The target was the Abi-like protein from Fusobacterium.

Target sequence: MQKLIKTSDELIEHMKNKGIKFNIINEIEAKKFLENNNYYFKLAAYRKNYFKKLNGEYINLEFAYLRELSIIDMELRRIVLEMALDVEHSLKVILLNDIANHFKNSSHDIVSKFLIDNIKISQDIERHSTSNYCGDLINKYSPNFPVWVLLEIISFGDLVKFYNFYSKNYKKIGDRKLLYAIRQIRNAAAHSNCLIYNLKNTNLKTKLNINVKVNKYVISLGKIKEDTRKKKLRIKFFEDFITLLYAYKIFVKSGSLVEKIRKKLKILDMRMLKNKNYFLKNEVITSAYKFFKIIIDDF

Starting minibinder sequence: SMSLEEQFEEFTSLLRLMLSDEDDDEDEIFQYLLVEGFSQDDAEEIVKHKETMTKLDEEEFEKAFEELEPFIRESFMKAR

The two are predicted to dock like this:
Amino acid sequence: MQKLIKTSDELIEHMKNKGIKFNIINEIEAKKFLENNNYYFKLAAYRKNYFKKLNGEYINLEFAYLRELSIIDMELRRIVLEMALDVEHSLKVILLNDIANHFKNSSHDIVSKFLIDNIKISQDIERHSTSNYCGDLINKYSPNFPVWVLLEIISFGDLVKFYNFYSKNYKKIGDRKLLYAIRQIRNAAAHSNCLIYNLKNTNLKTKLNINVKVNKYVISLGKIKEDTRKKKLRIKFFEDFITLLYAYKIFVKSGSLVEKIRKKLKILDMRMLKNKNYFLKNEVITSAYKFFKIIIDDF
Amino acid sequence: SMSLEEQFEEFTSLLRLMLSDEDDDEDEIFQYLLVEGFSQDDAEEIVKHKETMTKLDEEEFEKAFEELEPFIRESFMKAR
């Protein structure tokens, strides 16, 4: 039997049947948002922060709460991207300086060996040779890129691969797991993925994957009970975000950049509190906020 | 604007959430696939994995998704 795409009116009825209320944003206003078919599915992802009755209806859920979480998540993604860009720049500076100090005469050979070992990256660079932004650099220096050109034209994911390649074959400077987590959250933010779609605590049997240094950092704050720390760090968002904050502290040495990020985190905190009354009955969200607050206040 | 690969990454991020969550029903997954332009037959093929995949732990889920991903990608590109 062929199924038809739901209209915005049918989506409203579907949400009502799931127990979602429209007392803050009424059905007429919500329908306007739902005229973009994809908006429903992105918004619906945040339902995972809520529990259901036995009959399948969500408990204490308004359309307005889902929209509020989506807005907060958007602002959070913007800060994550900015922080990831700052770490990326610092990592490039570290690599350039280390290569200039220790491998100055073989820098082109390092790049060539890297590209041979990573054919997909080499092919990706070739495909961008017609780009308005990088094409001139690629065409001017291909196929024998200086390190500084390579670092200008590759993605962050490829930068992490170059960092690991350099650390393995030339001089160990880094922590693979730290950079992997940064890549993951940066990519999620860049692709408009939902970061805070599910903040429910995990049980302690779920594997704790966080970097040992990041875990010790959280312990050193002295403000978080062991049980809470273990549960929250098993949540993917917290694992990755806190790893990013830690990496920022160790890689980004500019006091003015750190202070700029601190101000933006304070603005985000104010935004999270703007409609805090929406979330008072949701312990998943309130406990997550309390943990988040301790982390960003220490930054 | 987003590239096709970027569009695919955004699409699969939501699809992963829906396939892993016992509370999302097959109808919602089917509706999402239709909105993304999948054929009825391709959407049905993907949705049939829902019951099994919701029971998997994280590592098993990723393996199962990786095995299904070529079909999902082919169907996604046909829809574009």

All structures and effects on binding here are computed predictions, not measurements.

## Mutant 1: p.Glu6Leu + p.Leu17Lys

The predicted effect of these two mutations in the binder's first helix was neutral. Glu6 had no stable partner, whereas Leu6 rested against target His191. Lys17 lay against target Tyr197, as the leucine had. The added contact brought no evident benefit to the pair, and the starting design stayed.

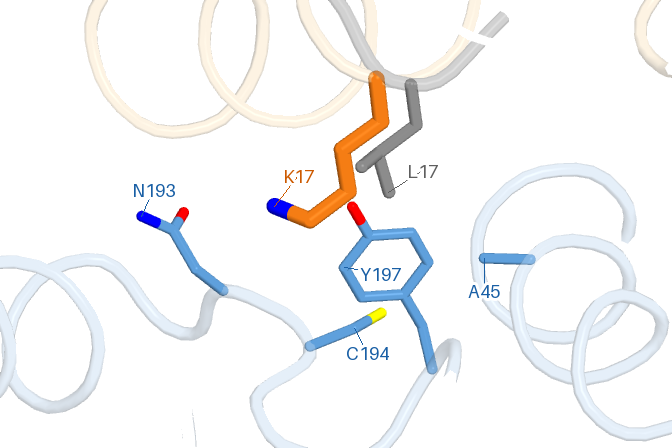
The p.Leu17Lys site, with the old side chain in gray, the new one in orange, and target Ala45, Asn193, Cys194 and Tyr197 in blue. Each close-up shows one of several predicted models, with close polar atoms joined by dashes; the text follows the consensus of the predictions, so the two can differ.

## Mutant 2: p.Gln40Asn

Shortening this amide in the binder's third helix made no appreciable difference to predicted binding. Asn40 kept the packing against target Gln2 and the hydrogen bond to the target's Lys3 backbone, and added a hydrogen bond to Gln2. Binder Leu34 also reached target Leu4, but binder Asp27 lost its salt bridge to Lys3 and binder Val35 left target Asn37. Gains and losses may have cancelled, and the mutation was not kept.

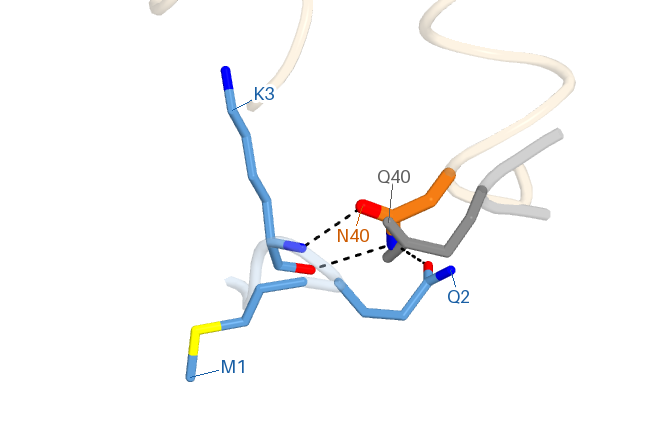
The p.Gln40Asn mutation beside target Met1, Gln2 and Lys3.

## Mutant 3: p.Glu28Asp

This mutation in the second helix had a neutral predicted effect and was dropped. Binder Glu28 hydrogen-bonded to target His14 and Tyr40, packed against His14 and formed a salt bridge with target Arg47. The shorter aspartate retained only the His14 hydrogen bond and the salt bridge, which apparently sufficed.

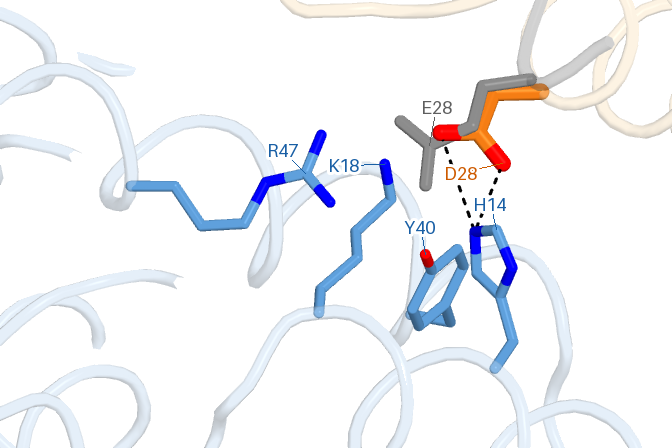
The p.Glu28Asp mutation among target His14, Lys18, Tyr40 and Arg47.

## Mutant 4: p.Gln31Arg

With arginine at this second-helix position, the predicted effect was strongly negative. Binder Gln31 had hydrogen-bonded to the backbone of target Leu4 and Lys6 while resting on target Phe41. The mutant could not be placed reliably, so its contacts were unknown. Glutamine's amide can both donate and accept hydrogen bonds, and a longer, charged side chain that only donates probably matched this backbone poorly. Gln31 stayed.

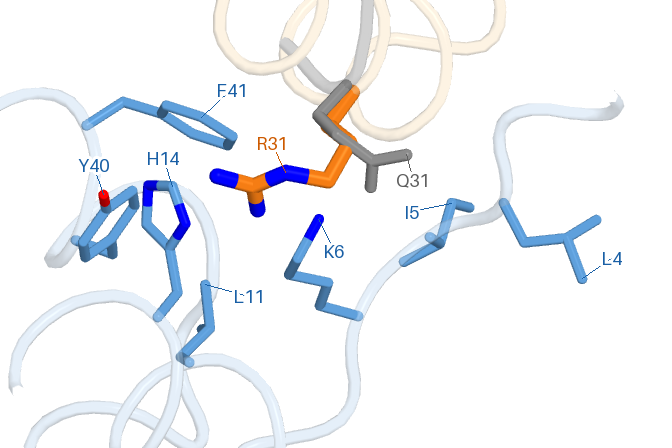
The p.Gln31Arg site, with target residues including Leu4, Ile5, Lys6 and Phe41.

## Mutant 5: p.Asp21Ile

Removing this charge from the loop between the binder's first two helices was neutral in the prediction. Asp21 had both touched target Lys48 and formed a salt bridge with it, while Ile21 kept only the packing. That salt bridge therefore looked dispensable here, although isoleucine offered no advantage and was not adopted.

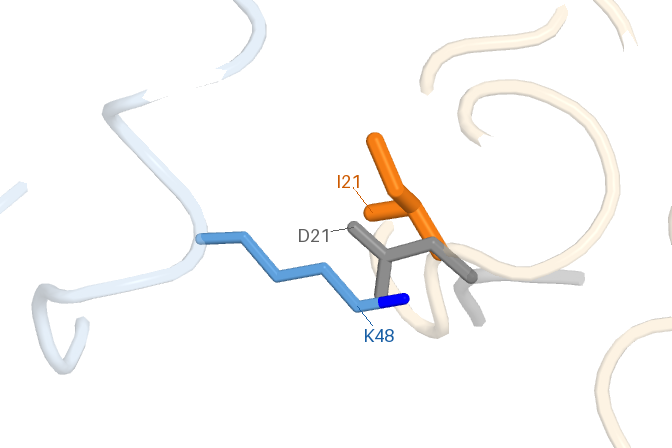
The p.Asp21Ile mutation next to target Lys48.

## Mutant 6: p.Glu9Asp

A shorter acid in the first helix left predicted binding essentially unchanged. Binder Asp9 lay against target His191 just as Glu9 had, so either length seemed acceptable. Elsewhere, binder Asp21 lost its salt bridge to target Lys48. The starting sequence remained the best design so far.

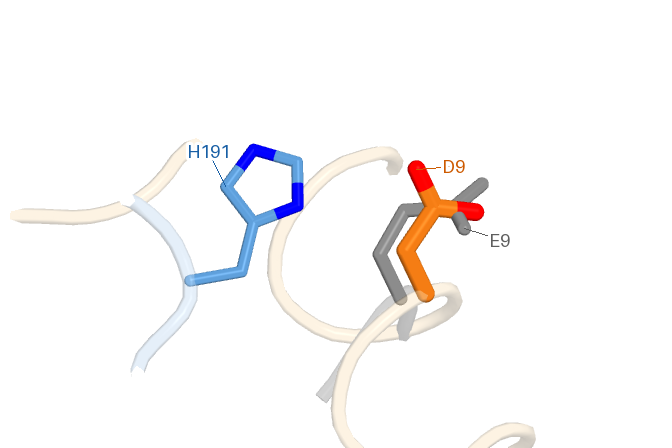
The p.Glu9Asp mutation beside target His191.

## Mutant 7: p.Gln31Ser

The predicted effect of serine in the second helix was negative, and it was rejected. No dependable binding pose emerged. Serine is polar, but probably too short to reproduce glutamine's bonds to the target's Leu4 and Lys6 backbone while covering Phe41. Together with the arginine result, this suggested that position 31 depended on both reach and hydrogen-bonding geometry.

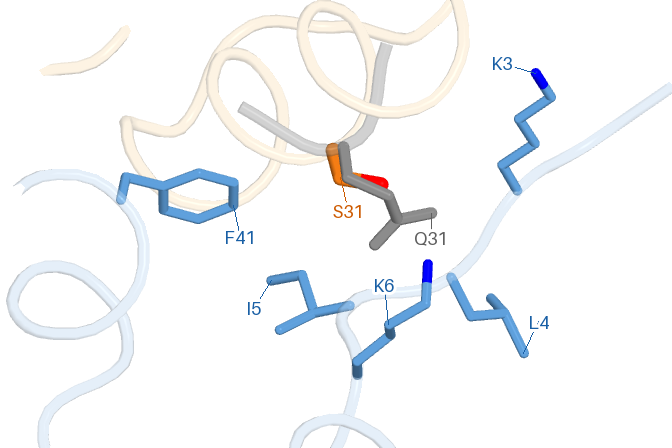
The p.Gln31Ser site with target Lys3, Leu4, Ile5, Lys6 and Phe41.

## Mutant 8: p.Leu17Ile

Swapping leucine for its isomer in the first helix had a positive predicted effect. Binder Leu17 had touched only target Tyr197, whereas Ile17 also reached target Ala45 and Lys48. Binder Ser20 gained a hydrogen bond to Lys48 as binder Asp21 lost its salt bridge there. Isoleucine branches closer to the backbone, so a better shape match was the likely explanation. This became the best design so far.

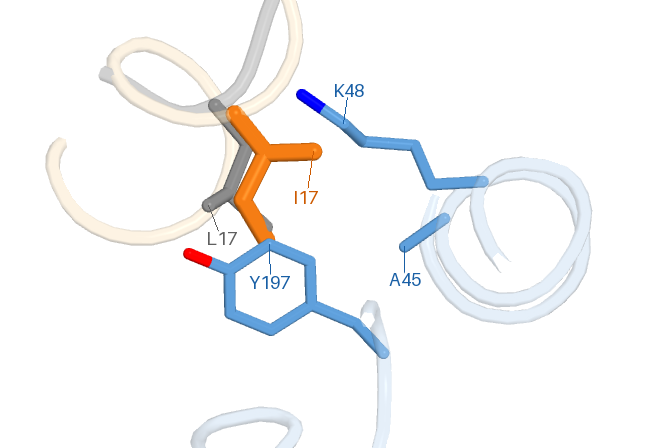
The p.Leu17Ile mutation among target Ala45, Lys48 and Tyr197.

## Mutant 9: p.Ile17Lys + p.Glu28Asp

Together, these mutations in the first and second helices had a negative predicted effect, and neither was kept. Binder Lys17 still touched target Tyr197 but no longer Ala45 or Lys48, and binder Ser20 lost its hydrogen bond to Lys48. Binder Asp28 kept its bonds to target His14 and Arg47, but gave up the Tyr40 hydrogen bond and the packing on both rings.

Since p.Glu28Asp alone had been neutral earlier, losing Ile17 was the likelier cause, though this mutant did not separate the two.

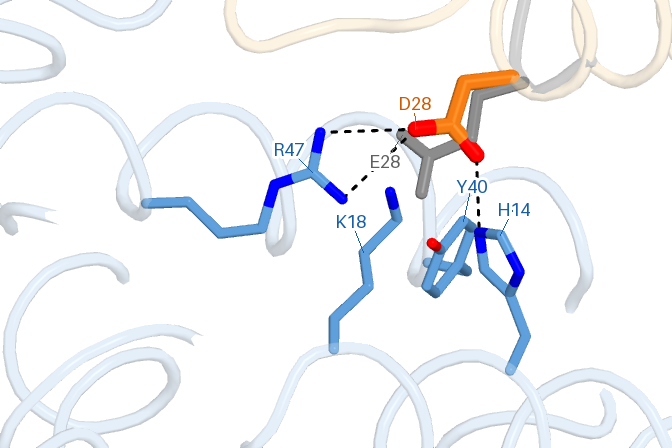
The p.Glu28Asp site with target His14, Lys18, Tyr40 and Arg47.

## Mutant 10: p.Asp24Tyr

For this aromatic substitution in the binder's loop, the predicted effect was positive. Asp24 had paired with target Arg47 in the starting design but had no lasting contact in the best design so far. Tyr24 packed against target Ala44 and Ala45 and hydrogen-bonded to the backbone of target Phe41 and Ala45. The small alanines plausibly left room for the ring and gave its hydroxyl access to the main chain.

Nearby, the backbone of binder Asp23 bonded to target Arg47, while target Lys48 regained its salt bridge with binder Asp21 and lost its bond to binder Ser20. Tyr24 was carried forward.

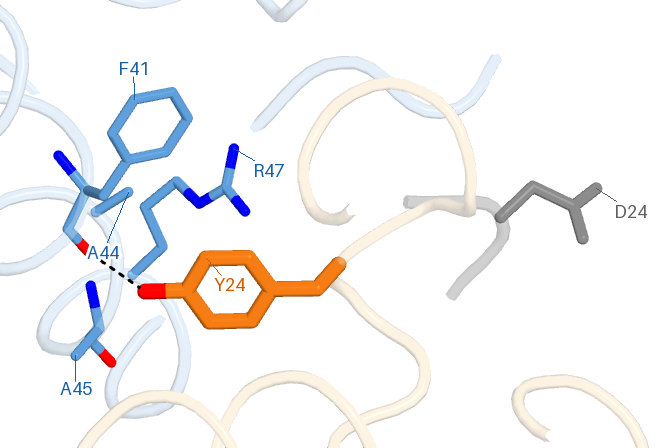
The p.Asp24Tyr site, with the old binder overlaid on the new pose, near target Phe41, Ala44, Ala45 and Arg47.

## Mutant 11: p.Glu22Asp

Shortening this acid in the same loop gave a positive predicted effect. Binder Glu22 had only grazed target Lys48, while Asp22 formed a salt bridge with it. The charge was unchanged, so the shorter side chain presumably positioned its carboxylate better. Asp22 joined Ile17 and Tyr24 in the best design so far.

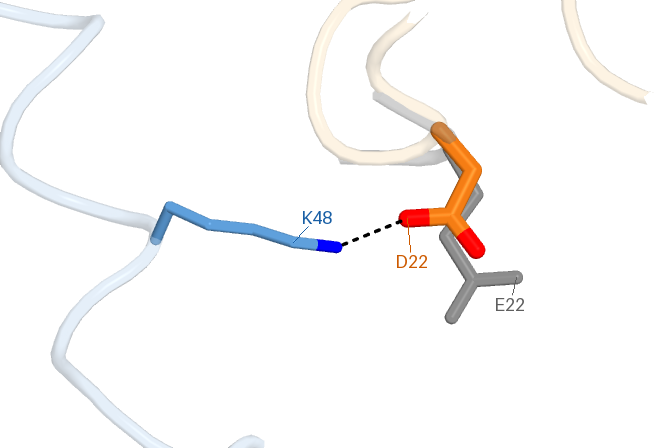
The p.Glu22Asp mutation next to target Lys48.

## Mutant 12: p.Gln40Asn

On the updated binder, this third-helix mutation again had a neutral predicted effect. Asn40 preserved glutamine's contacts, adding a hydrogen bond to target Gln2 and packing against target Lys3. As before, binder Leu34 gained target Leu4 and binder Asp27 lost its salt bridge to Lys3. Either amide seemed to serve, and Gln40 stayed.

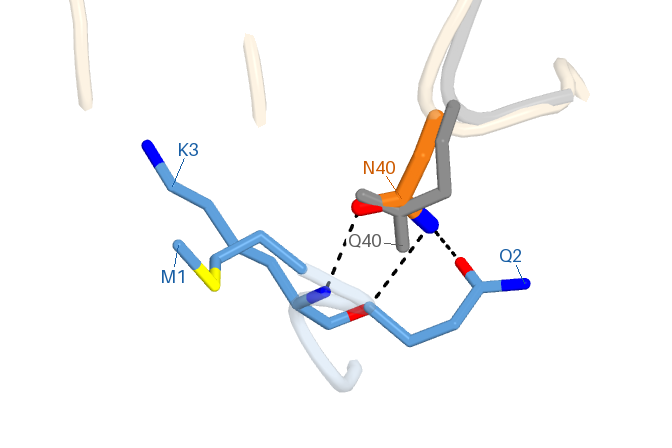
The p.Gln40Asn site with target Met1, Gln2 and Lys3.

## Mutant 13: p.Glu36Gln

The predicted effect of replacing this second-helix acid with its amide was negligible. Binder Glu36 and Gln36 both hydrogen-bonded to target Asn38, suggesting that the contact did not need a charge. The glutamate was retained.

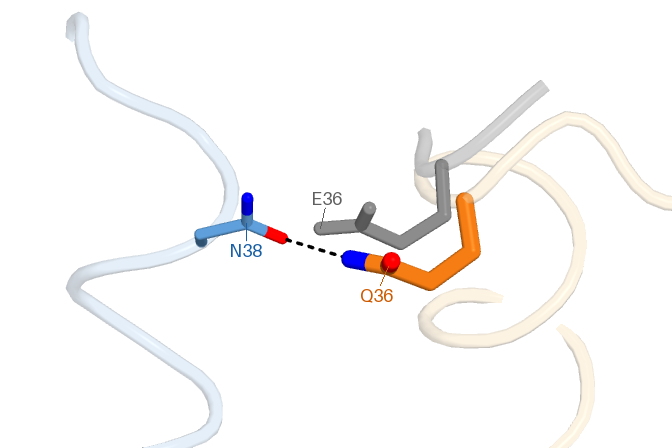
The p.Glu36Gln mutation beside target Asn38.

## Mutant 14: p.Met2Lys + p.Ser13Gly

This pair, near the binder's N-terminus and in its first helix, had a positive predicted effect. Met2 had no consistent partner, and Lys2 merely brushed target Ser192. Ser13 had packed against and hydrogen-bonded to target Asn193, which Gly13 hardly touched. Binder Glu10 also lost its salt bridge to target Lys42. The contacts did not explain the gain, and neither mutation was tested alone. Both were carried forward.

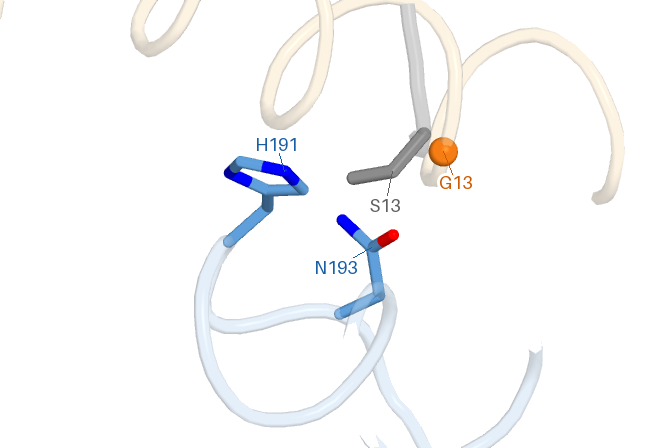
The p.Ser13Gly mutation near target His191 and Asn193.

## Mutant 15: p.Ile17Tyr

Placing tyrosine at this first-helix position had a negative predicted effect. By this stage binder Ile17 packed only against target Tyr197, and Tyr17 touched target Ala45 as well. Binder Glu10 recovered its salt bridge to target Lys42, but binder Asp23 lost its packing against target Lys48 and Tyr58. The bulky ring may have disturbed the neighboring loop, and reaching Ala45 was evidently not enough by itself. Ile17 stayed.

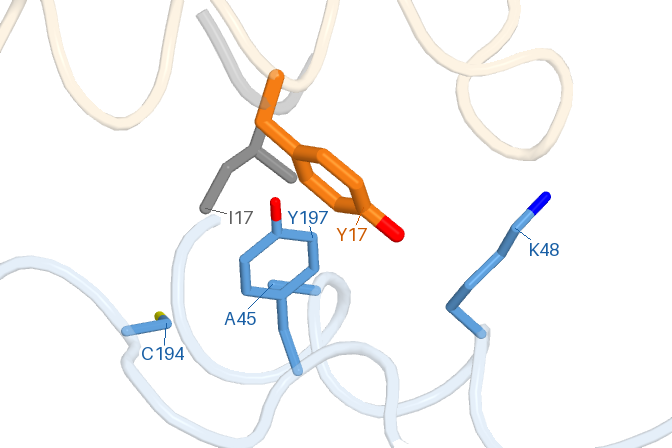
The p.Ile17Tyr mutation among target Ala45, Lys48, Cys194 and Tyr197.

## The final design

The best design overall carried p.Met2Lys + p.Ser13Gly + p.Leu17Ile + p.Glu22Asp + p.Asp24Tyr. Its predicted binding was far better than that of the starting design, and its interface was modelled with confidence.

Final sequence: SKSLEEQFEEFTGLLRIMLSDDDYDEDEIFQYLLVEGFSQDDAEEIVKHKETMTKLDEEEFEKAFEELEPFIRESFMKAR

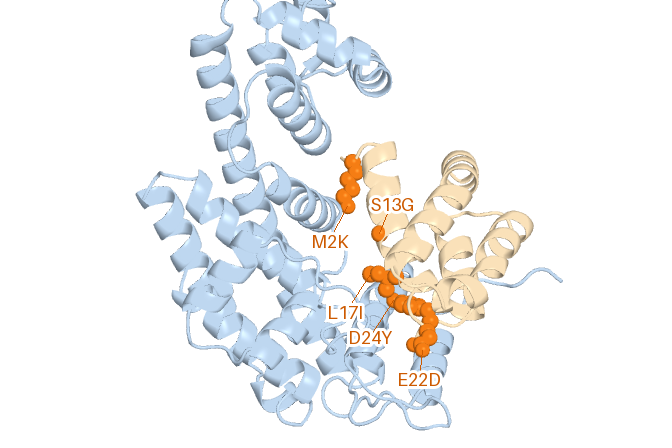
The final complex, with the target in pale blue, the binder in pale orange and side chains that differ from the start as orange spheres.

## What this target wanted from a binder

The predictions favored glutamine at binder position 31, bonded to the backbone of target Leu4 and Lys6. Binder Leu14, Met18 and Tyr32 covered target Phe41, and binder Leu34 and Val35 covered target Ile5, although these hydrophobic positions were never varied. Opposite target Tyr197, compact, branched isoleucine was preferred at position 17.

In the binder's loop, the predictions favored tyrosine at 24 against target Ala44 and Ala45, and aspartate at 22 facing target Lys48. Other binder acids met the target's basic residues: Asp23 paired with Lys48 and Lys52, Asp25 with Lys18, Asp27 with Lys3 and Lys6, and Glu28 with Arg47. Binder Lys2 and Gly13 were supported only as a pair.

Conservative swaps at binder positions 9, 28, 36 and 40, or isoleucine at 21, made little predicted difference on their own. The predictions argued against serine and especially arginine at 31, and against tyrosine, and probably lysine, in place of Ile17.